# Redesigning a nanobody against a bacterial HIT domain protein

The starting design was a nanobody modelled with all three CDR loops against a bacterial HIT domain-containing protein. Structures and outcomes alike were computed rather than measured, with each change judged from the predicted interface. Numbering is sequential along each chain.

Target: MVARFGSVIAFFPKHPASLGHTLVVPVDHVEDVWSLDVATASKLSEATLKVARAVKDAVAPEGLNIIQSNGEAATQTIPHLHIHVLPRWNGDGIGPIWPDDSAEDPGSLERVLERLRSTLHGFS

Starting nanobody: QVQLQESGGGLVQAGGSLRLSCAASGTISEFGPWGWYRQAPGKERELVASIIADVIINYADSVKGRFTISRDNAKNTVYLQMNSLKPEDTAVYYCAVDLEPQLVMSEDADYWGQGTQVTVSS

Computed backbone of the complex, before any changes:
């Protein structure tokens, strides 16, 4: 156990991707971002910030990823929400996550934008 | 220190049921993986089922729908209910636990029981 923040815990994976790779996990069951309530999301965000600062102090990485995968297409293989705090260095052997080229139809992008605005307006 | 004691093994006819129990003598982490492995003669040990904090449950494909893992935190005990047993389920079954929080049960578990024989006759 690296740390406990009430209903949130932080610990190392058995097979870390880099030195200082840390998991931040809710103790109560939450499968993914679509099952996550605001209260738990806030606790996770605070814990993740503290863990990220501690990792930066401990291993002095050149960069850091905070990764949460939701769904099999995003590589979620364990149906319990977990946040990776992943220290990065140039040449660390962890590959890119962005494609070299991705072009979307402008009409599709406009429709998506309108749908997003409509949905998010309903939350205000 | 943790000690694990398995019970409930034995001889059963194909199609029968057995319930394995594993009692722990020490404190297990809230998110510490707890699981059952089995090893048949001449085969490698394989993970059968694992449970982490009652929220992450995994089964080997060969036992899905037939076996159920559960845990009783008050008794510090994990169970494996084995239904519709087949001769190929014949093996020594081991309880194992990791003391530290994890999202998966590893083959390199911290503590192991001594094993209990399950024999399924045709």

In CDR3, Pro101 lay against the target's Met1 and Phe11, Leu103 filled a largely hydrophobic pocket (Phe11, Leu23, Val25, Ile78, His82), and polar residues surrounded the target's Lys14. In CDR1, Glu30 formed a salt bridge with the target's Arg4, and Phe31 covered its Ile9, Val25, Val27 and His80. CDR2 met the target's His29, Ile78 and His80. Each variant was made from the parent, the best design up to that point.

1. P101L/L103S/S106A made binding far less likely, by the model. No reliable pose emerged, so the new contacts were unknown. Serine is small and polar for the pocket Leu103 had filled, alanine cannot make Ser106's side-chain hydrogen bond to the target's Lys14, and Pro101's rigid ring was gone. Any of these could have contributed.

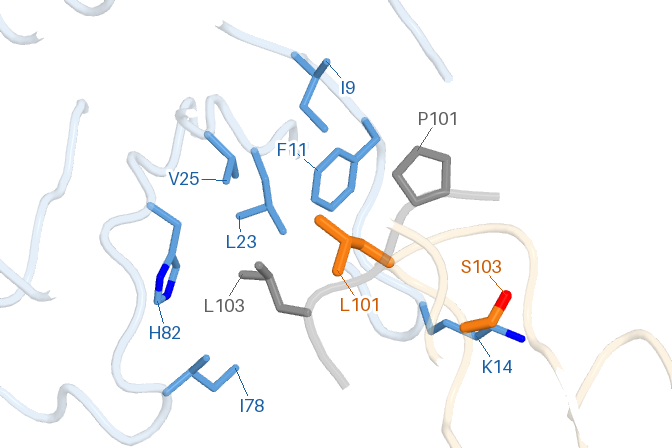
P101L and L103S laid onto the parent's pose near the target's Phe11, Leu23, Val25 and Ile78, with old side chains gray, new ones orange and target residues blue. Only one of the repeated predictions is pictured each time, with dashes for its possible hydrogen bonds; the text goes by what most predictions agree on, which may be fewer bonds.

2. D98H/P101D/L103Y was also far less likely to bind, and the model could not place it with confidence. The replacements removed the acid paired with the target's Lys14, put a charge where proline had met Met1 and Phe11, and introduced a bulky, polar-tipped ring at the pocket position.

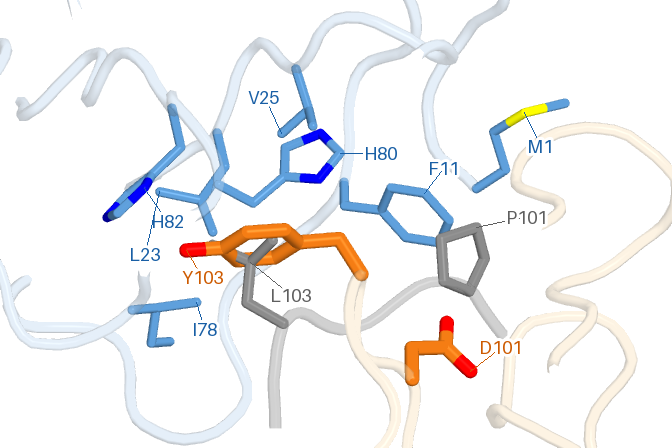
L103Y and P101D with the target's Met1, Phe11, Leu23 and His82.

3. I56Y/D108P lowered the predicted chance of binding and left the pose uncertain. Tyrosine may have been too large for Ile56's place against the target's Ile78 and His80. Proline may have distorted the backbone through which Asp108 had hydrogen-bonded to the target's Lys14.

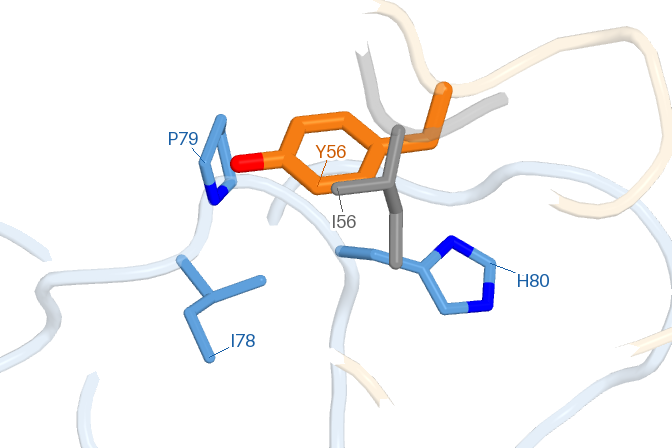
I56Y beside the target's Ile78, Pro79 and His80.

4. A53L/V55S was more likely to bind, by the model, and became the parent. Ala53 had made no lasting contact, whereas leucine reached the edge of a hydrophobic patch including the target's Ile9, Phe11, Val25 and Val27. Ser55 only brushed Val27, and the binder's Ile56 left Ile78 to take over Val55's contact with His29. The binder's Phe31 shifted from Val25 and His80 toward Met1 and Arg4. Better filling of the patch was a plausible cause, though neither replacement was tested alone.

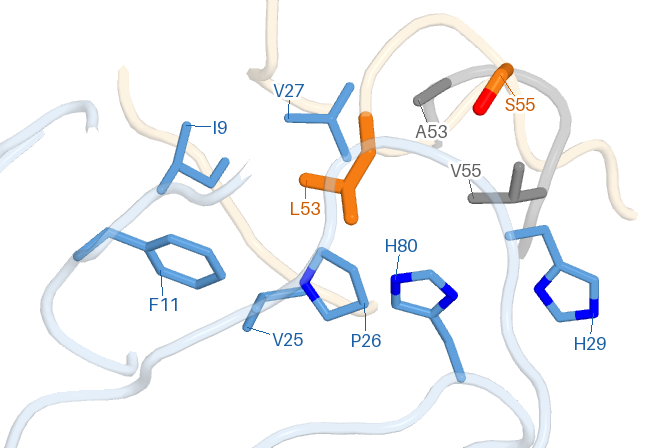
A53L and V55S near the target's Ile9, Val25, Val27 and His29.

5. With P101L alone, the modelled likelihood of binding fell sharply and no dependable pose remained. Leucine could in principle offer the target's Met1 and Phe11 a hydrophobic surface, as proline had. This suggested that proline's compact shape, or its restraint on the CDR3 backbone, was what mattered.

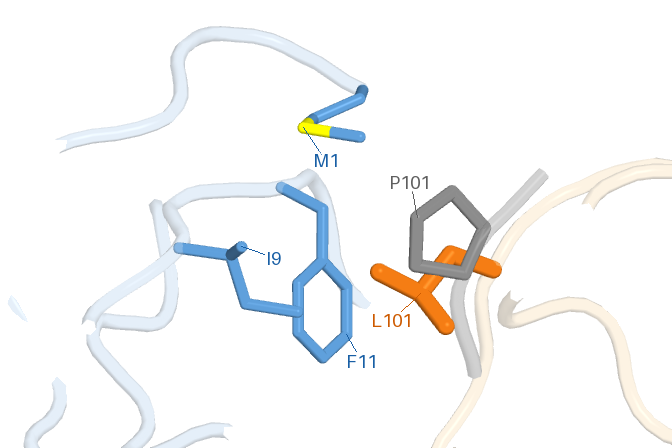
P101L next to the target's Met1, Ile9 and Phe11.

6. F31Y/N58I/V104E left the predicted chance of binding about the same, so the parent stayed. Tyr31 kept phenylalanine's contacts and added a hydrogen bond to the target's Arg4, while the binder's Glu30 lost its salt bridge there. Ile58 reached the target's Pro79. Glu104 still lay against the target's Ile78, an awkward neighbour for a charge, so gains and losses may have cancelled.

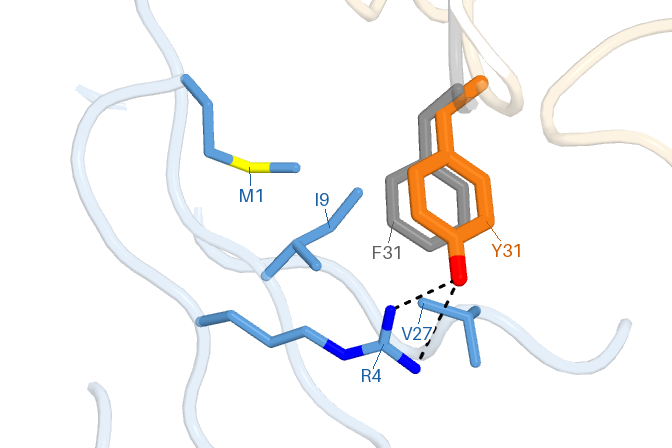
F31Y with the target's Met1, Arg4, Ile9 and Val27.

7. I52L made this parent less likely to bind, by the model. Neither side chain held a contact with the target, so the effect was probably indirect. The binder's Leu53 and Ser55 drew closer to the target's Val27, but Phe31 lost Ile9 and Val27, and Ile56 lost His29.

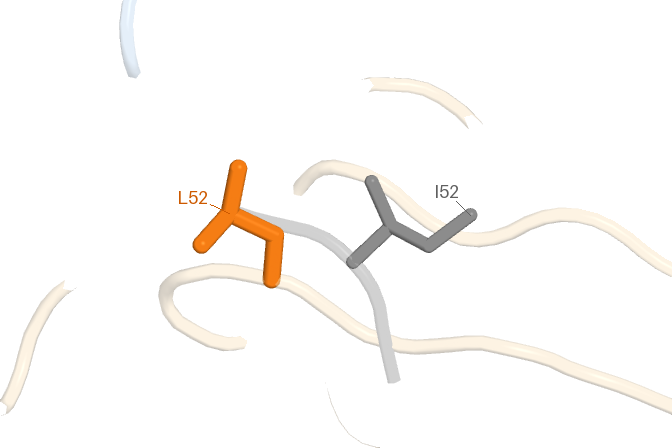
I52L, with no target residue near enough to be drawn.

8. F31Y/P33T/N58I raised the predicted likelihood of binding, and all three replacements were carried forward. Tyr31 hydrogen-bonded to the target's Arg4, which again lost its salt bridge with the binder's Glu30. Ile58 provided a hydrophobic partner for the target's Ile78 and Pro79, where asparagine had made no regular contact. The binder's Leu53, Ser55 and Ile56 settled against Val27, with Ser55 hydrogen-bonding to its backbone. Thr33 stayed off the target. Compared with variant 6, this design both gained Thr33 and kept Val104, so either could account for the difference.

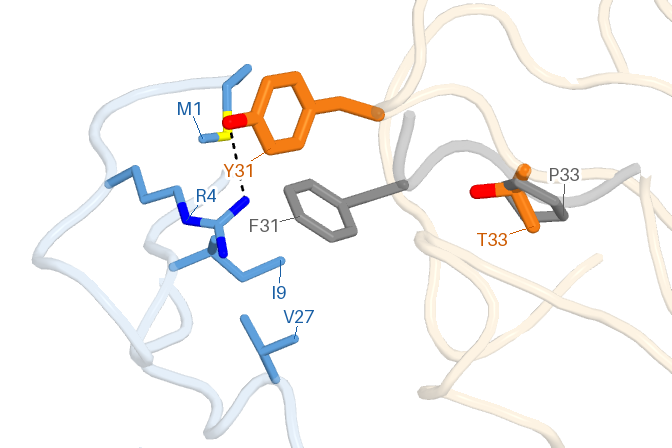
F31Y and P33T in the vicinity of the target's Met1, Arg4, Ile9 and Val27.

9. P101G/L103F was far less likely to bind, by the model, which found no convincing pose. Glycine removed both proline's stiffness and its surface against the target's Met1 and Phe11. Phenylalanine may also have crowded the pocket that Leu103 had occupied.

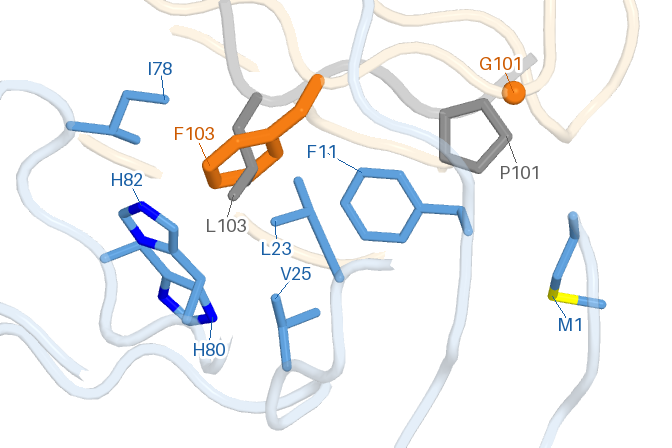
L103F and P101G with the target's Met1, Phe11, Val25 and His82.

10. For P101Y/A109V, predicted binding became much less likely, and the pose was again unresolved. The binder's Ala109 had only grazed the target's Lys14. Given variant 5, trading Pro101 for a large aromatic ring was the likelier cause.

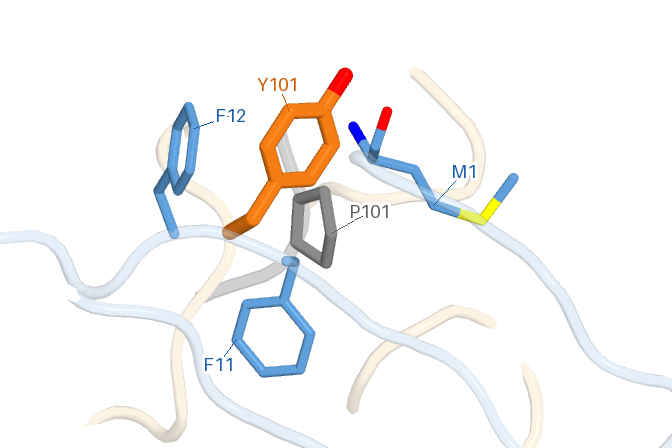
P101Y near the target's Met1, Phe11 and Phe12.

11. Y31A/S55A brought a large drop in the modelled chance of binding. Ala31 still touched the target's Met1 but no longer reached Arg4. Ala55 rested against the target's Val27 without serine's hydrogen bond to its backbone. The two hydroxyls and the tyrosine ring went together, so their separate worth was unclear.

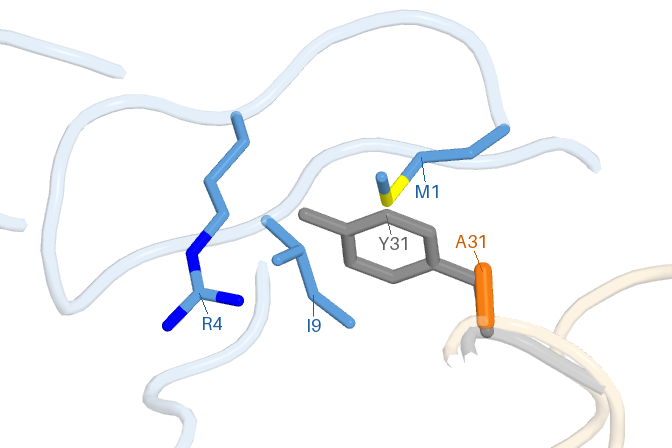
Y31A facing the target's Met1, Arg4 and Ile9.

12. I52L, now on the parent from variant 8, was more likely to bind, by the model, and was kept. Leu52 only skimmed the target's Ile9, but the binder's Leu103 regained contact with Val25 and Ile78 in the pocket. The contrast with variant 7 suggested that position 52 influenced how the loops sat, in a way that depended on the replacements at 31, 33 and 58.

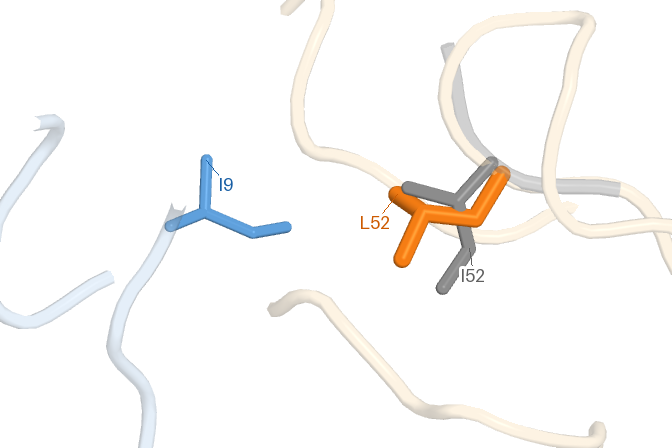
I52L and the target's Ile9.

13. The model rated E30Q/L103F less likely to bind. Glu30 had already left the target's Arg4, and glutamine hardly reached it. Phe103 kept leucine's pocket contacts and added the target's Leu23 and His80. However, the binder's Asp110 lost its salt bridge to Lys14, and Asp108 gained one but lost its hydrogen bond to His15. The larger ring may have displaced CDR3.

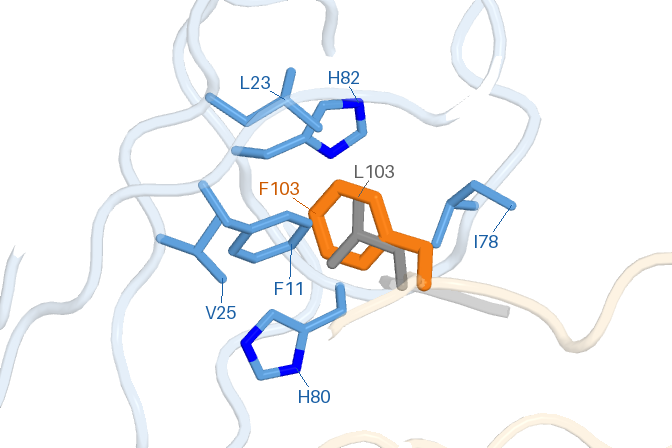
L103F among the target's Phe11, Leu23, Val25, Ile78, His80 and His82.

14. V104F/D108G reduced the predicted chance of binding. Phe104 met only the target's Ile78, as valine had. Gly108 gave up aspartate's hydrogen bonds to the target's Lys14 and His15. The binder's Gln102 also lost its hydrogen bond to the Lys14 backbone, and Asp110 its salt bridge, suggesting that these polar contacts supported one another.

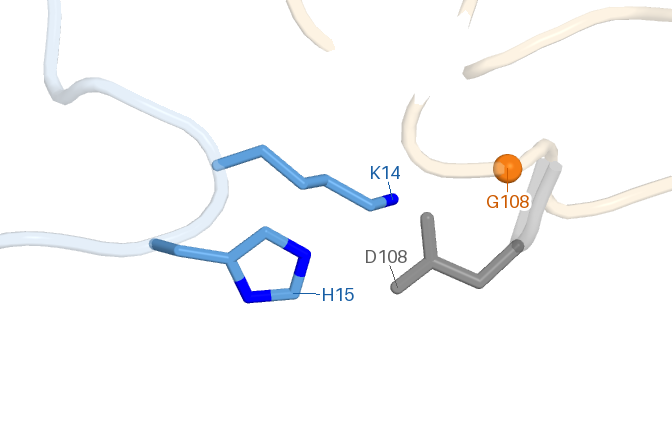
D108G by the target's Lys14 and His15.

15. D98T/L103P/D110T was far less likely to bind, by the model. The neutral threonines abandoned their salt bridges to the target's Lys14, and the binder's Gln102 and Asp108 lost hydrogen bonds to that residue too. Pro103 still touched the target's Phe11 and Ile78 but fell short of Val25 and His82. Both the charge pairing and the pocket filling had suffered.

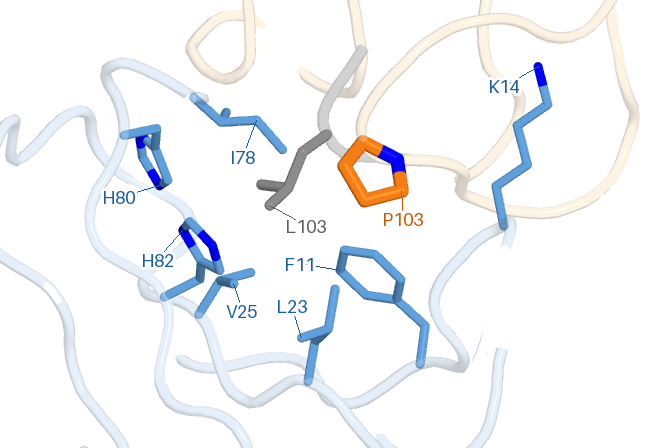
L103P with the target's Phe11, Val25, Ile78 and His82.

The best design was variant 12, carrying F31Y/P33T/I52L/A53L/V55S/N58I. It had a confidently predicted interface and was far more likely to bind than the start, by the model.

Final nanobody: QVQLQESGGGLVQAGGSLRLSCAASGTISEYGTWGWYRQAPGKERELVASILLDSIIIYADSVKGRFTISRDNAKNTVYLQMNSLKPEDTAVYYCAVDLEPQLVMSEDADYWGQGTQVTVSS

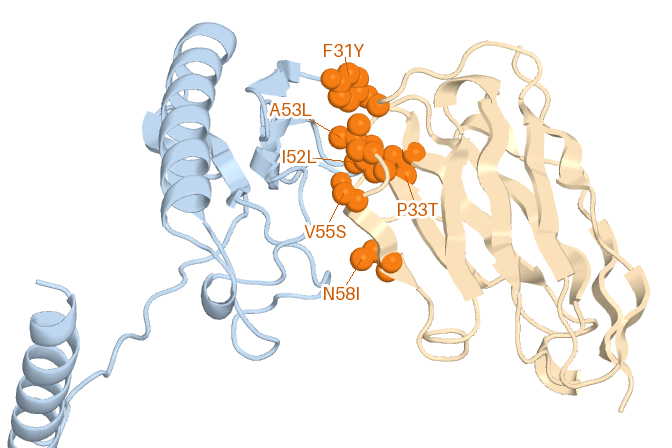
The whole final complex, with the target pale blue, the binder pale orange and side chains that differ from the start as orange spheres.

Against this target, the predictions favor a CDR3 with Pro101 against the target's Met1 and Phe11, and a medium-sized aliphatic side chain, Leu103, in the pocket of Phe11, Val25, Ile78 and His82. The target's Lys14 is best met by the binder's acidic Asp98 and Asp110, with hydrogen bonds from Gln102 and Asp108.

Around that core, the predictions favor a hydrogen-bonding aromatic at binder position 31 for the target's Arg4, and a small hydroxyl side chain at 55 for the Val27 backbone. Aliphatic residues at 53, 56, 58 and 104 cover the target's Ile9, Val27 and the stretch from Ile78 to His80, while the choice at 52 depends on the rest of the binder. The predictions argue against replacing Pro101, enlarging or shrinking Leu103, or removing the acids around Lys14, although only the first was tested in isolation.